Redesigning a minibinder against hemerythrin from Magelona berkeleyi

The binder covered a stretch of hemerythrin where helices and neighbouring loops exposed phenylalanines, prolines and small side chains, with polar and charged groups around the edges. The 88-residue minibinder rested its second and third helices on this surface. All structures and binding verdicts here were computed, and none was checked by experiment.

Target sequence: MPSYKCPEPYVWDCSFRTFYQQIDEDHKGLFLATFTVAAFPFSKSALKNLNAVMIQHFVNEENIMKRAEYVGFPEHKKIHDEFLAKLAGFSCPVGQGDIDFAKQWLVDHVKNIDFKYKRQL

Starting binder: MLTENQRRKRKYKRRFAELEREASEDDDEDGDGDGGEREELISRLRAASRAFDYQFSRLSRRRQRRLLRLFEPMFEEMVEAYRRIRRR

Predicted complex (target, then binder):
Amino acid sequence: MPSYKCPEPYVWDCSFRTFYQQIDEDHKGLFLATFTVAAFPFSKSALKNLNAVMIQHFVNEENIMKRAEYVGFPEHKKIHDEFLAKLAGFSCPVGQGDIDFAKQWLVDHVKNIDFKYKRQL
Amino acid sequence: MLTENQRRKRKYKRRFAELEREASEDDDEDGDGDGGEREELISRLRAASRAFDYQFSRLSRRRQRRLLRLFEPMFEEMVEAYRRIRRR
């Protein structure tokens, strides 16, 4: 799976568009939440917010996939569950390695994994 | 004329400048004990301020308000962390 360049500054742009309005709005929020952890690695509030918005987004996206009977759903959910487990291990101050991982993961997940469901939901 | 979001941003920037000056005065002391922690915190504050300014300019008014609501408690957490290090 290719690795995509993180935008600098770390902001959602049209190259990330899935064309599903709810999912695209969720993704904008994920970029913002990831940015706040990157900007404030000592902040428990920022990390709690990132966990909360990520969990809610994964629930939303998985429900859309289930409703559409998307064939890739089981594999996609596994990727989500694995990331949430890693994210749950983050603690403040969040290390630069963990920040870089989360930033790169989100960019790559949208473009490599989410894009597979285009025109199928 | 400044919008409410711009007024709140300016308030934050003034408070940040005050903390930065306070940290600079503390760095003139000779001790090395907590100096590295304070320097790292100030470095993070500067990076956060630049990233915040950039994000703020690109967000809708609704998302600007959300960013400000998230940022204020984060700034307070940062100020409190700095004060704890100083007291040690």

Each round made several replacements together in the running best, initially the starting binder. Replaced residues always belong to the binder, and the partners they touched belong to the target.

Round 1 tried Asp30Asn, Ala51Met and Met78Ile. Asp30 had no steady partner, Ala51 lay against target Phe35, and Met78 against Phe40 and Phe42. The predicted binding verdict was unfavorable. The variant could not be placed reliably, though a long methionine may have crowded Phe35 where alanine had fitted.

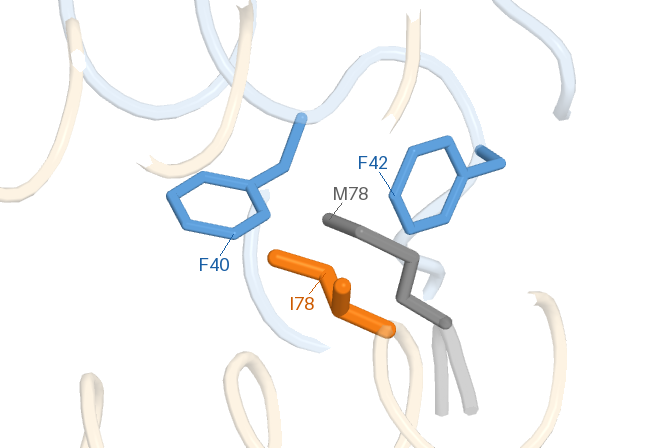
Met78Ile beside target Phe40 and Phe42, with the old side chain gray, the new one orange and target residues blue. Throughout, dashed lines are the polar contacts of just the one model drawn; the text counts only contacts that most of the models share.

Round 2 combined Phe52His, Tyr54Leu, Gln55Arg and Arg58Ile. Phe52 grazed target Phe35, Tyr54 rested on Pro9, and Arg58 had no regular contact. Gln55 hydrogen-bonded to the Tyr10 backbone and touched Val11 and Phe35. Predicted binding weakened relative to the running best. No dependable pose emerged, but histidine and arginine plausibly suited this nonpolar patch poorly.

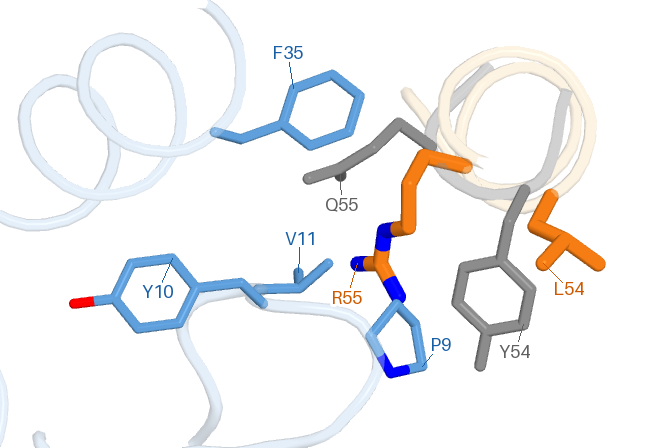
Gln55Arg and Tyr54Leu laid onto the earlier pose, near target Pro9, Tyr10, Val11 and Phe35.

Round 3 made Arg44Lys, Ala48Ser, Tyr54Gln and Leu70Met. The old residues touched, respectively, target Pro41, Ala39 and Phe40, Pro9, and Asn49. For modelled binding, the set was roughly neutral. Its placement was uncertain, so this was weak evidence that the replacements were tolerated.

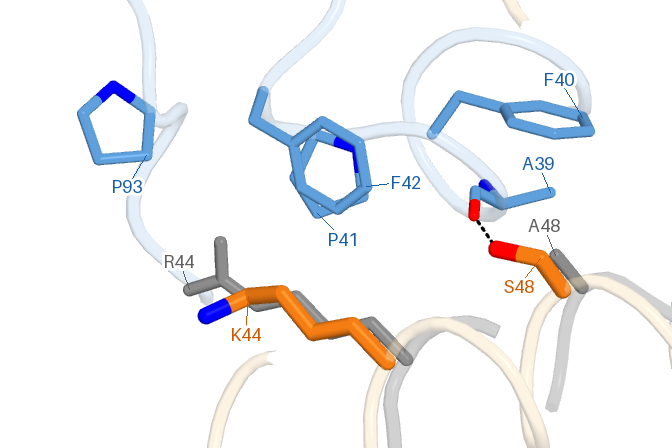
Arg44Lys and Ala48Ser near target Ala39, Phe40, Pro41 and Phe42.

Round 4 brought Ala51Met, Arg63His, Leu70Lys and Glu77Ile. Ala51 touched target Phe35 and Leu70 touched Asn49. Arg63 formed a salt bridge with Glu25 and leaned on Lys28, while Glu77 hydrogen-bonded to Ser43, Ser45 and the Lys44 backbone. The computed verdict was unfavorable. The pose was unresolved, but isoleucine's side chain cannot accept hydrogen bonds, which offered one explanation.

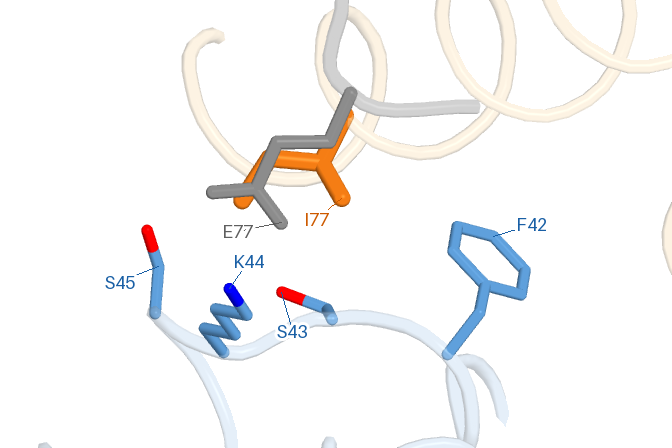
Glu77Ile laid onto the earlier pose, near target Ser43, Lys44 and Ser45.

Round 5 tested Arg63Gln, Arg66Ser and Glu77Gln. Arg63 paired with target Glu25, Arg66 hydrogen-bonded to Asn49, and Glu77 held the serines. The binding prediction fell below the running best, with no trustworthy pose. Each replacement removed a charge, and an amide at 77 may have been a poorer acceptor than a carboxylate.

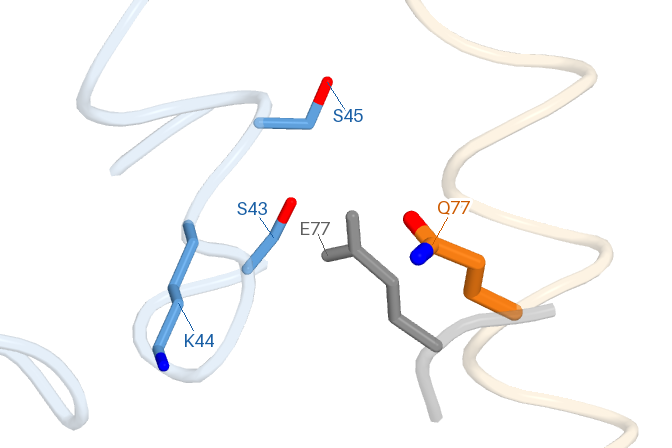
Glu77Gln beside target Ser43, Lys44 and Ser45.

Round 6 used Arg44His, Ala51Ile and Glu77Pro, at positions facing target Pro41, Phe35 and the serines respectively. For predicted binding, these were detrimental. The model did not settle on an arrangement. Proline would have removed the carboxylate and probably disturbed the third helix.

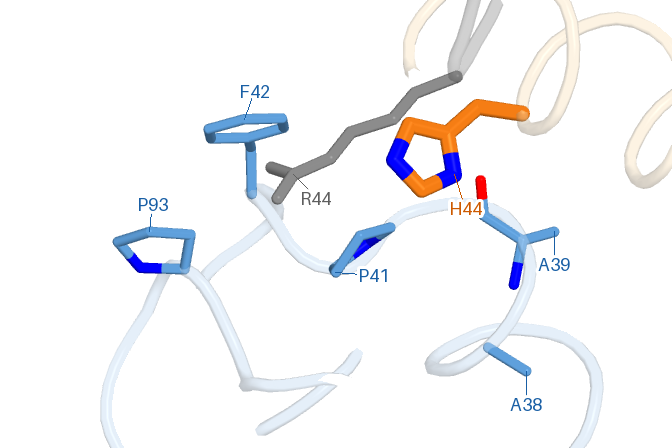
Arg44His near target Ala39, Pro41 and Phe42.

Round 7 tried Ala48Val, Tyr54Leu and Glu77Thr. Ala48 sat against target Ala39 and Phe40, Tyr54 against Pro9, and Glu77 against the serines. The modelled verdict was unfavorable, and the docking was uncertain. Valine may have been too bulky for its place, or threonine too short and uncharged for its partners.

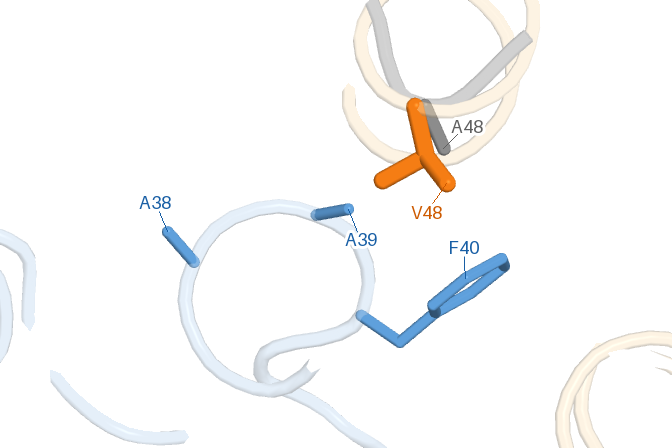
Ala48Val laid onto the earlier pose, near target Ala38, Ala39 and Phe40.

Round 8 combined Ser49Met, Phe52Leu, Arg63Asn and Glu77Asp. Ser49 had no steady partner, Phe52 skimmed target Phe35, Arg63 paired with Glu25, and Glu77 held the serines. Predicted binding improved greatly, and this became the running best.

Leu52 nestled against target Phe35 and Phe40, while Asn63 traded the salt bridge for contact with Leu32. Asp77 kept glutamate's hydrogen bonds and added one to the Ser45 backbone. Met49 found no partner. Elsewhere, binder Leu70 gained Thr36 and Ser45, and binder Arg44 lost Pro41. A better-fitting hydrophobe and a shorter acid were plausible causes, though neither was tested alone.

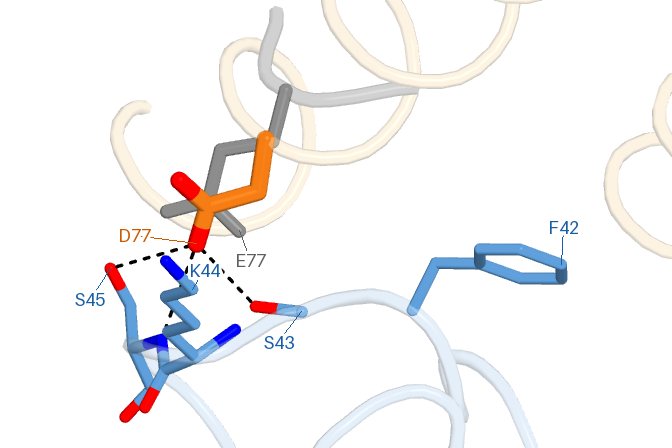
Glu77Asp beside target Phe42, Ser43, Lys44 and Ser45.

Round 9 made Leu45Ile, Ala48Gly and Gln55Gly. Leu45 touched target Phe40, Ala48 touched Ala39 and Phe40, and Gln55 now rested only on Val11. For computed binding, the set was strongly beneficial and was carried forward.

The new residues barely brushed the target, but their binder neighbours gained contacts: Met49 with target Phe40, Leu52 with Ala39, and Arg58 with Pro9. Removing bulk may have let the second helix sit closer, outweighing glycine's usual cost to helix stability.

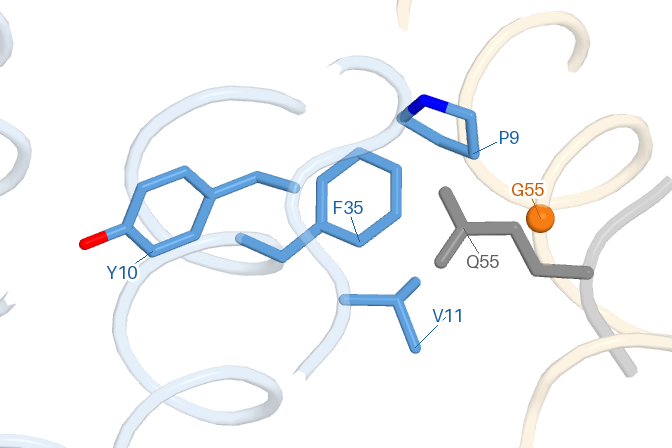
Gln55Gly near target Pro9, Tyr10, Val11 and Phe35.

Round 10 tested Leu52Phe, Tyr54Glu and Gly55Ala. Leu52 lay among target Phe35, Ala39 and Phe40, Tyr54 rested on Pro9, and Gly55 lightly touched Pro9, Val11 and Phe35. The predicted verdict was strongly unfavorable. Phe52 and Glu54 only grazed their partners, and although Ala55 met Phe35, binder Asn63 lost Leu32. Extra bulk at 52 and 55 may have propped the helix away.

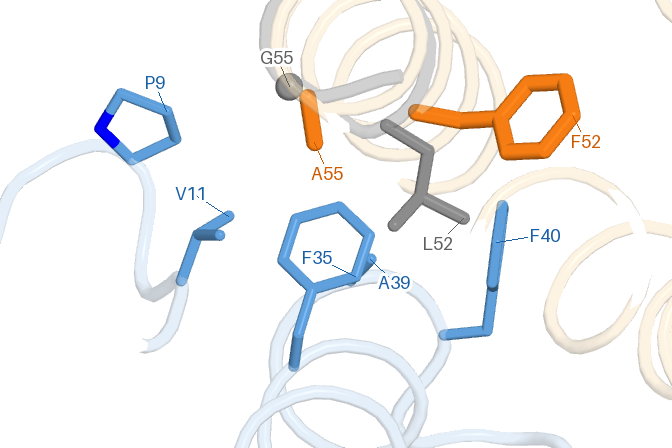
Leu52Phe and Gly55Ala near target Val11, Phe35, Ala39 and Phe40.

Round 11 brought Leu52Ala, Tyr54Phe, Phe71His and Met74Gly. Leu52 and Phe71 both touched target Phe40, Tyr54 touched Pro9, and Met74 spanned Thr36, Phe40, Ser43 and Ala46. Modelled binding weakened sharply against the running best. No reliable pose remained, probably because much of the nonpolar cover over Phe40 had gone.

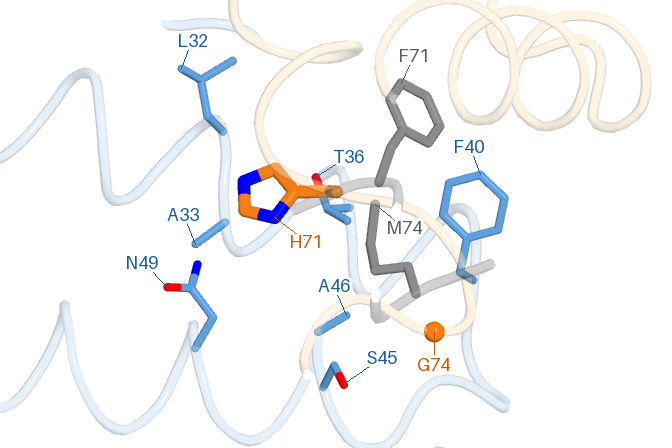
Met74Gly and Phe71His near target Leu32, Thr36, Phe40 and Ala46.

Round 12 tried Gly48Trp, Arg58Lys, Leu70Lys and Met74Lys. Gly48 skimmed target Ala39 and Phe40, Arg58 touched Pro9, Leu70 touched Thr36 and Asn49, and Met74 covered Phe40 and its neighbours. For predicted binding, this was highly detrimental, and the binder had no clear placement. Tryptophan probably lacked room, and lysine at 74 would have brought charge into a largely nonpolar contact.

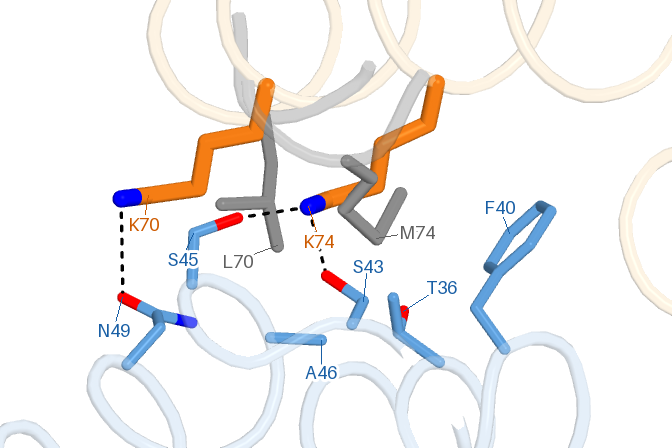
Met74Lys and Leu70Lys near target Thr36, Phe40, Ala46 and Asn49.

Round 13 combined Lys9Phe, Ala47Arg and Tyr54Ala. Of the old residues, only Tyr54 had a steady partner, target Pro9. The computed verdict was favorable, making this the running best.

Phe9 and Arg47 stayed off the target, and Ala54 hardly reached Pro9. Binder Phe16 gained target Phe40, and binder Glu37 and Glu40 gained Phe42, while binder Met49 lost Phe40 and Pro73 lost Ser45. This suggested a shift in seating, but the contacts did not reveal which replacement caused it.

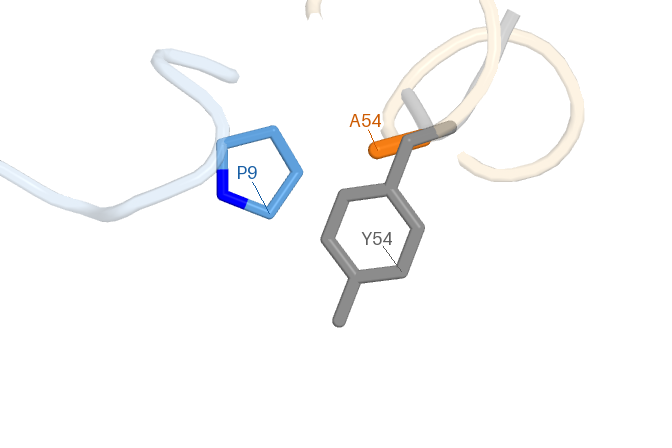
Tyr54Ala beside target Pro9.

Round 14 made Arg58Ile, Met74Ala, Met78Lys and Ala81Pro. Arg58 touched target Pro9, Met74 touched Phe40, Ser43 and Ala46, Met78 touched Phe42 and Ser43, and Ala81 touched Phe42. Predicted binding dropped far below the running best, without a credible pose. Losing both methionines likely stripped the phenylalanines of packing, and proline may have bent the helix.

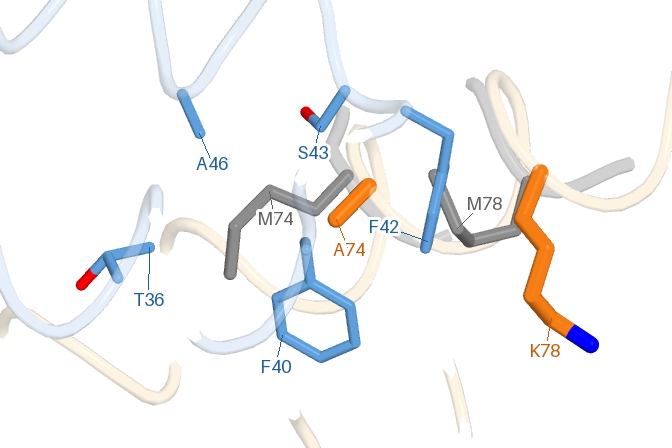
Met74Ala and Met78Lys near target Phe40, Phe42, Ser43 and Ala46.

Round 15 tested Arg44Trp, Arg62His and Leu70Asp. Arg44 now lay on target Pro41 and Phe42 and hydrogen-bonded to Gln96, Arg62 grazed Glu25, and Leu70 touched Asn49. For modelled binding, the set was detrimental. Trp44 kept the packing without the hydrogen bond, His62 had no partner, and Asp70 scarcely reached Asn49. A short, charged residue may have filled leucine's space poorly.

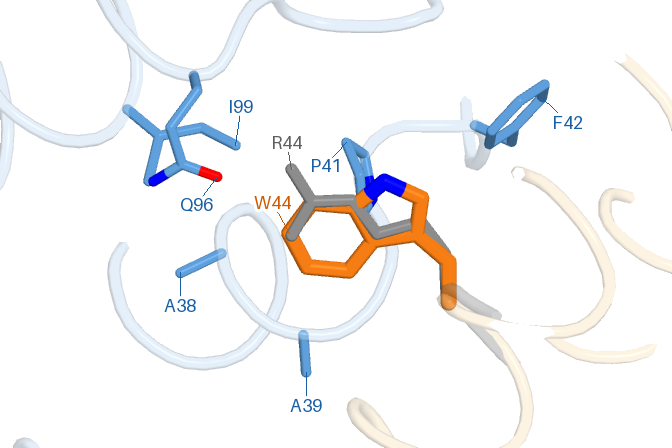
Arg44Trp near target Pro41, Phe42, Gln96 and Ile99.

Round 16 used Gly33Glu, Glu39Ala and Arg44Gly. The first two positions had no steady partners, while Arg44 engaged target Pro41, Phe42 and Gln96. The predicted verdict was about neutral, so the running best stood. Gly44 only brushed target Ala39 and Phe40, while binder Met49 regained Phe40 and Ala51 lost Phe35. Arginine's contacts appeared dispensable, so their loss alone probably did not explain round 15.

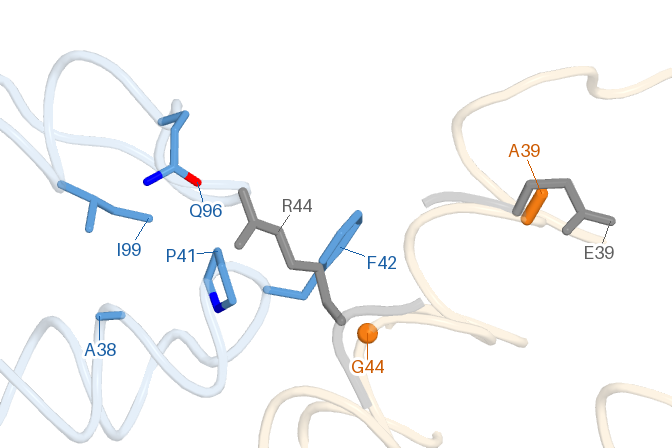
Arg44Gly and Glu39Ala near target Pro41, Phe42 and Gln96.

Round 17 tried Phe16Leu, Asn63Glu and Met78Ile. Phe16 touched target Phe40, Asn63 touched Leu32, and Met78 touched Phe42 and Ser43. Computed binding was essentially unchanged, and the set was not kept. Leu16 lost contact, Glu63 moved onto Lys28, and Ile78 covered Phe40 and Phe42. Binder Arg62 gained a salt bridge with Glu25, while binder Glu37 and Glu40 left Phe42. Gains and losses may have cancelled.

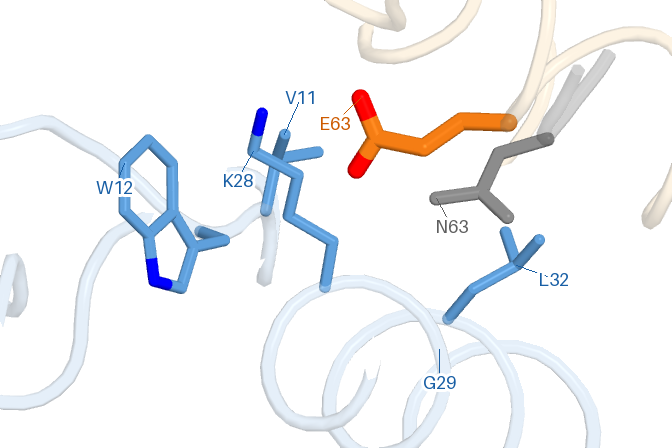
Asn63Glu near target Lys28, Gly29 and Leu32.

Round 18 combined Glu37Asp, Glu40Arg and Arg84Gln. Both glutamates touched target Phe42, and Arg84 sat near the similarly charged Lys44. For predicted binding, this was roughly neutral and was not adopted. None of the new residues had a steady contact, and binder Ala81 lost Phe42. Relief of repulsion may have offset lost packing, or these edge contacts mattered little.

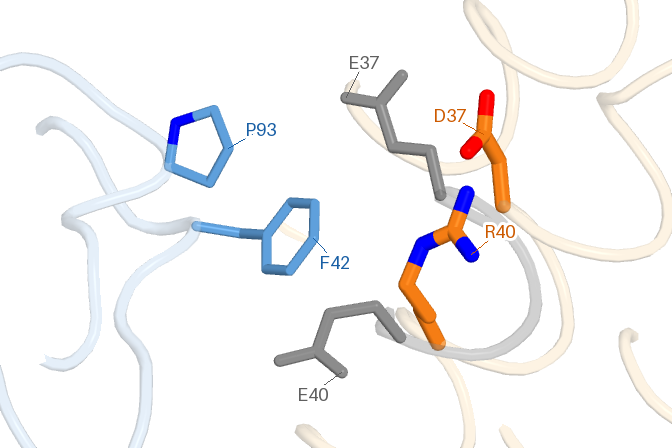
Glu37Asp and Glu40Arg near target Phe42 and Pro93.

Round 19 made Arg44Ile, Leu52Met and Leu70Thr. Arg44 engaged target Pro41, Phe42 and Gln96, Leu52 lay among Phe35, Ala39 and Phe40, and Leu70 touched Asn49. The modelled verdict was strongly unfavorable. Ile44 kept only the packing, Met52 added Thr36 to leucine's partners, and Thr70 lost contact. Binder Glu37 and Glu40 left Phe42, while Arg62 paired with Glu25. Shortening position 70 may have hurt, but the contacts did not account for so large a drop.

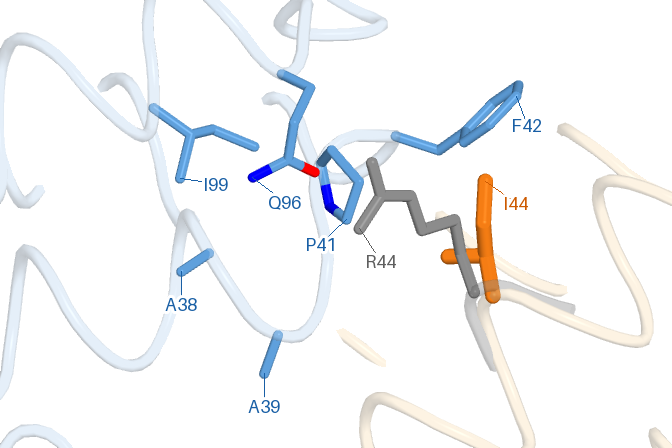
Arg44Ile near target Pro41, Phe42, Gln96 and Ile99.

The best design overall came from round 13 and carried the replacements of rounds 8, 9 and 13. Its predicted binding was far better than the starting binder's, with a confidently modelled interface.

Final binder: MLTENQRRFRKYKRRFAELEREASEDDDEDGDGDGGEREELISRIRRGMRALDAGFSRLSRRNQRRLLRLFEPMFEDMVEAYRRIRRR

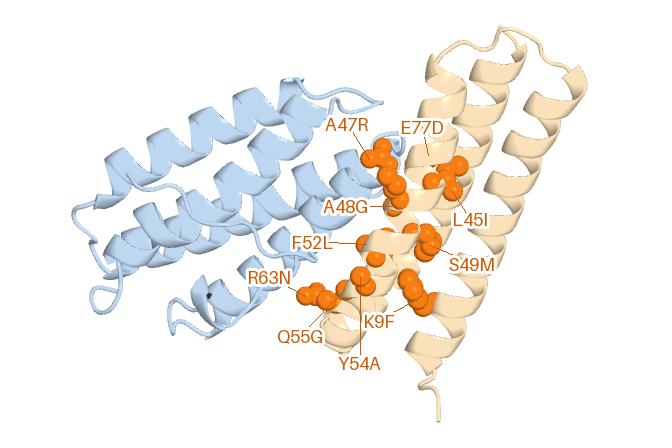
The whole final complex, with the target pale blue, the binder pale orange and side chains that differ from the start as orange spheres.

Although no replacement was tested alone, the predictions favored close nonpolar cover of target Phe35, Phe40 and Phe42. On the binder, that meant leucine at 52, methionine at 74, and methionine or isoleucine at 78, with small residues at 48, 51, 54 and 55 that probably let the helix approach. They also favored aspartate at 77 for the target's Ser43 to Ser45 loop and leucine at 70 against Asn49. Binder positions 37, 40, 44 and 63 looked more forgiving, and a salt bridge to target Glu25 appeared unnecessary. The predictions argued against bulk at 48 or 51, shrinking or charging 70 or 74, losing the acid at 77, and proline in the contacting part of the third helix.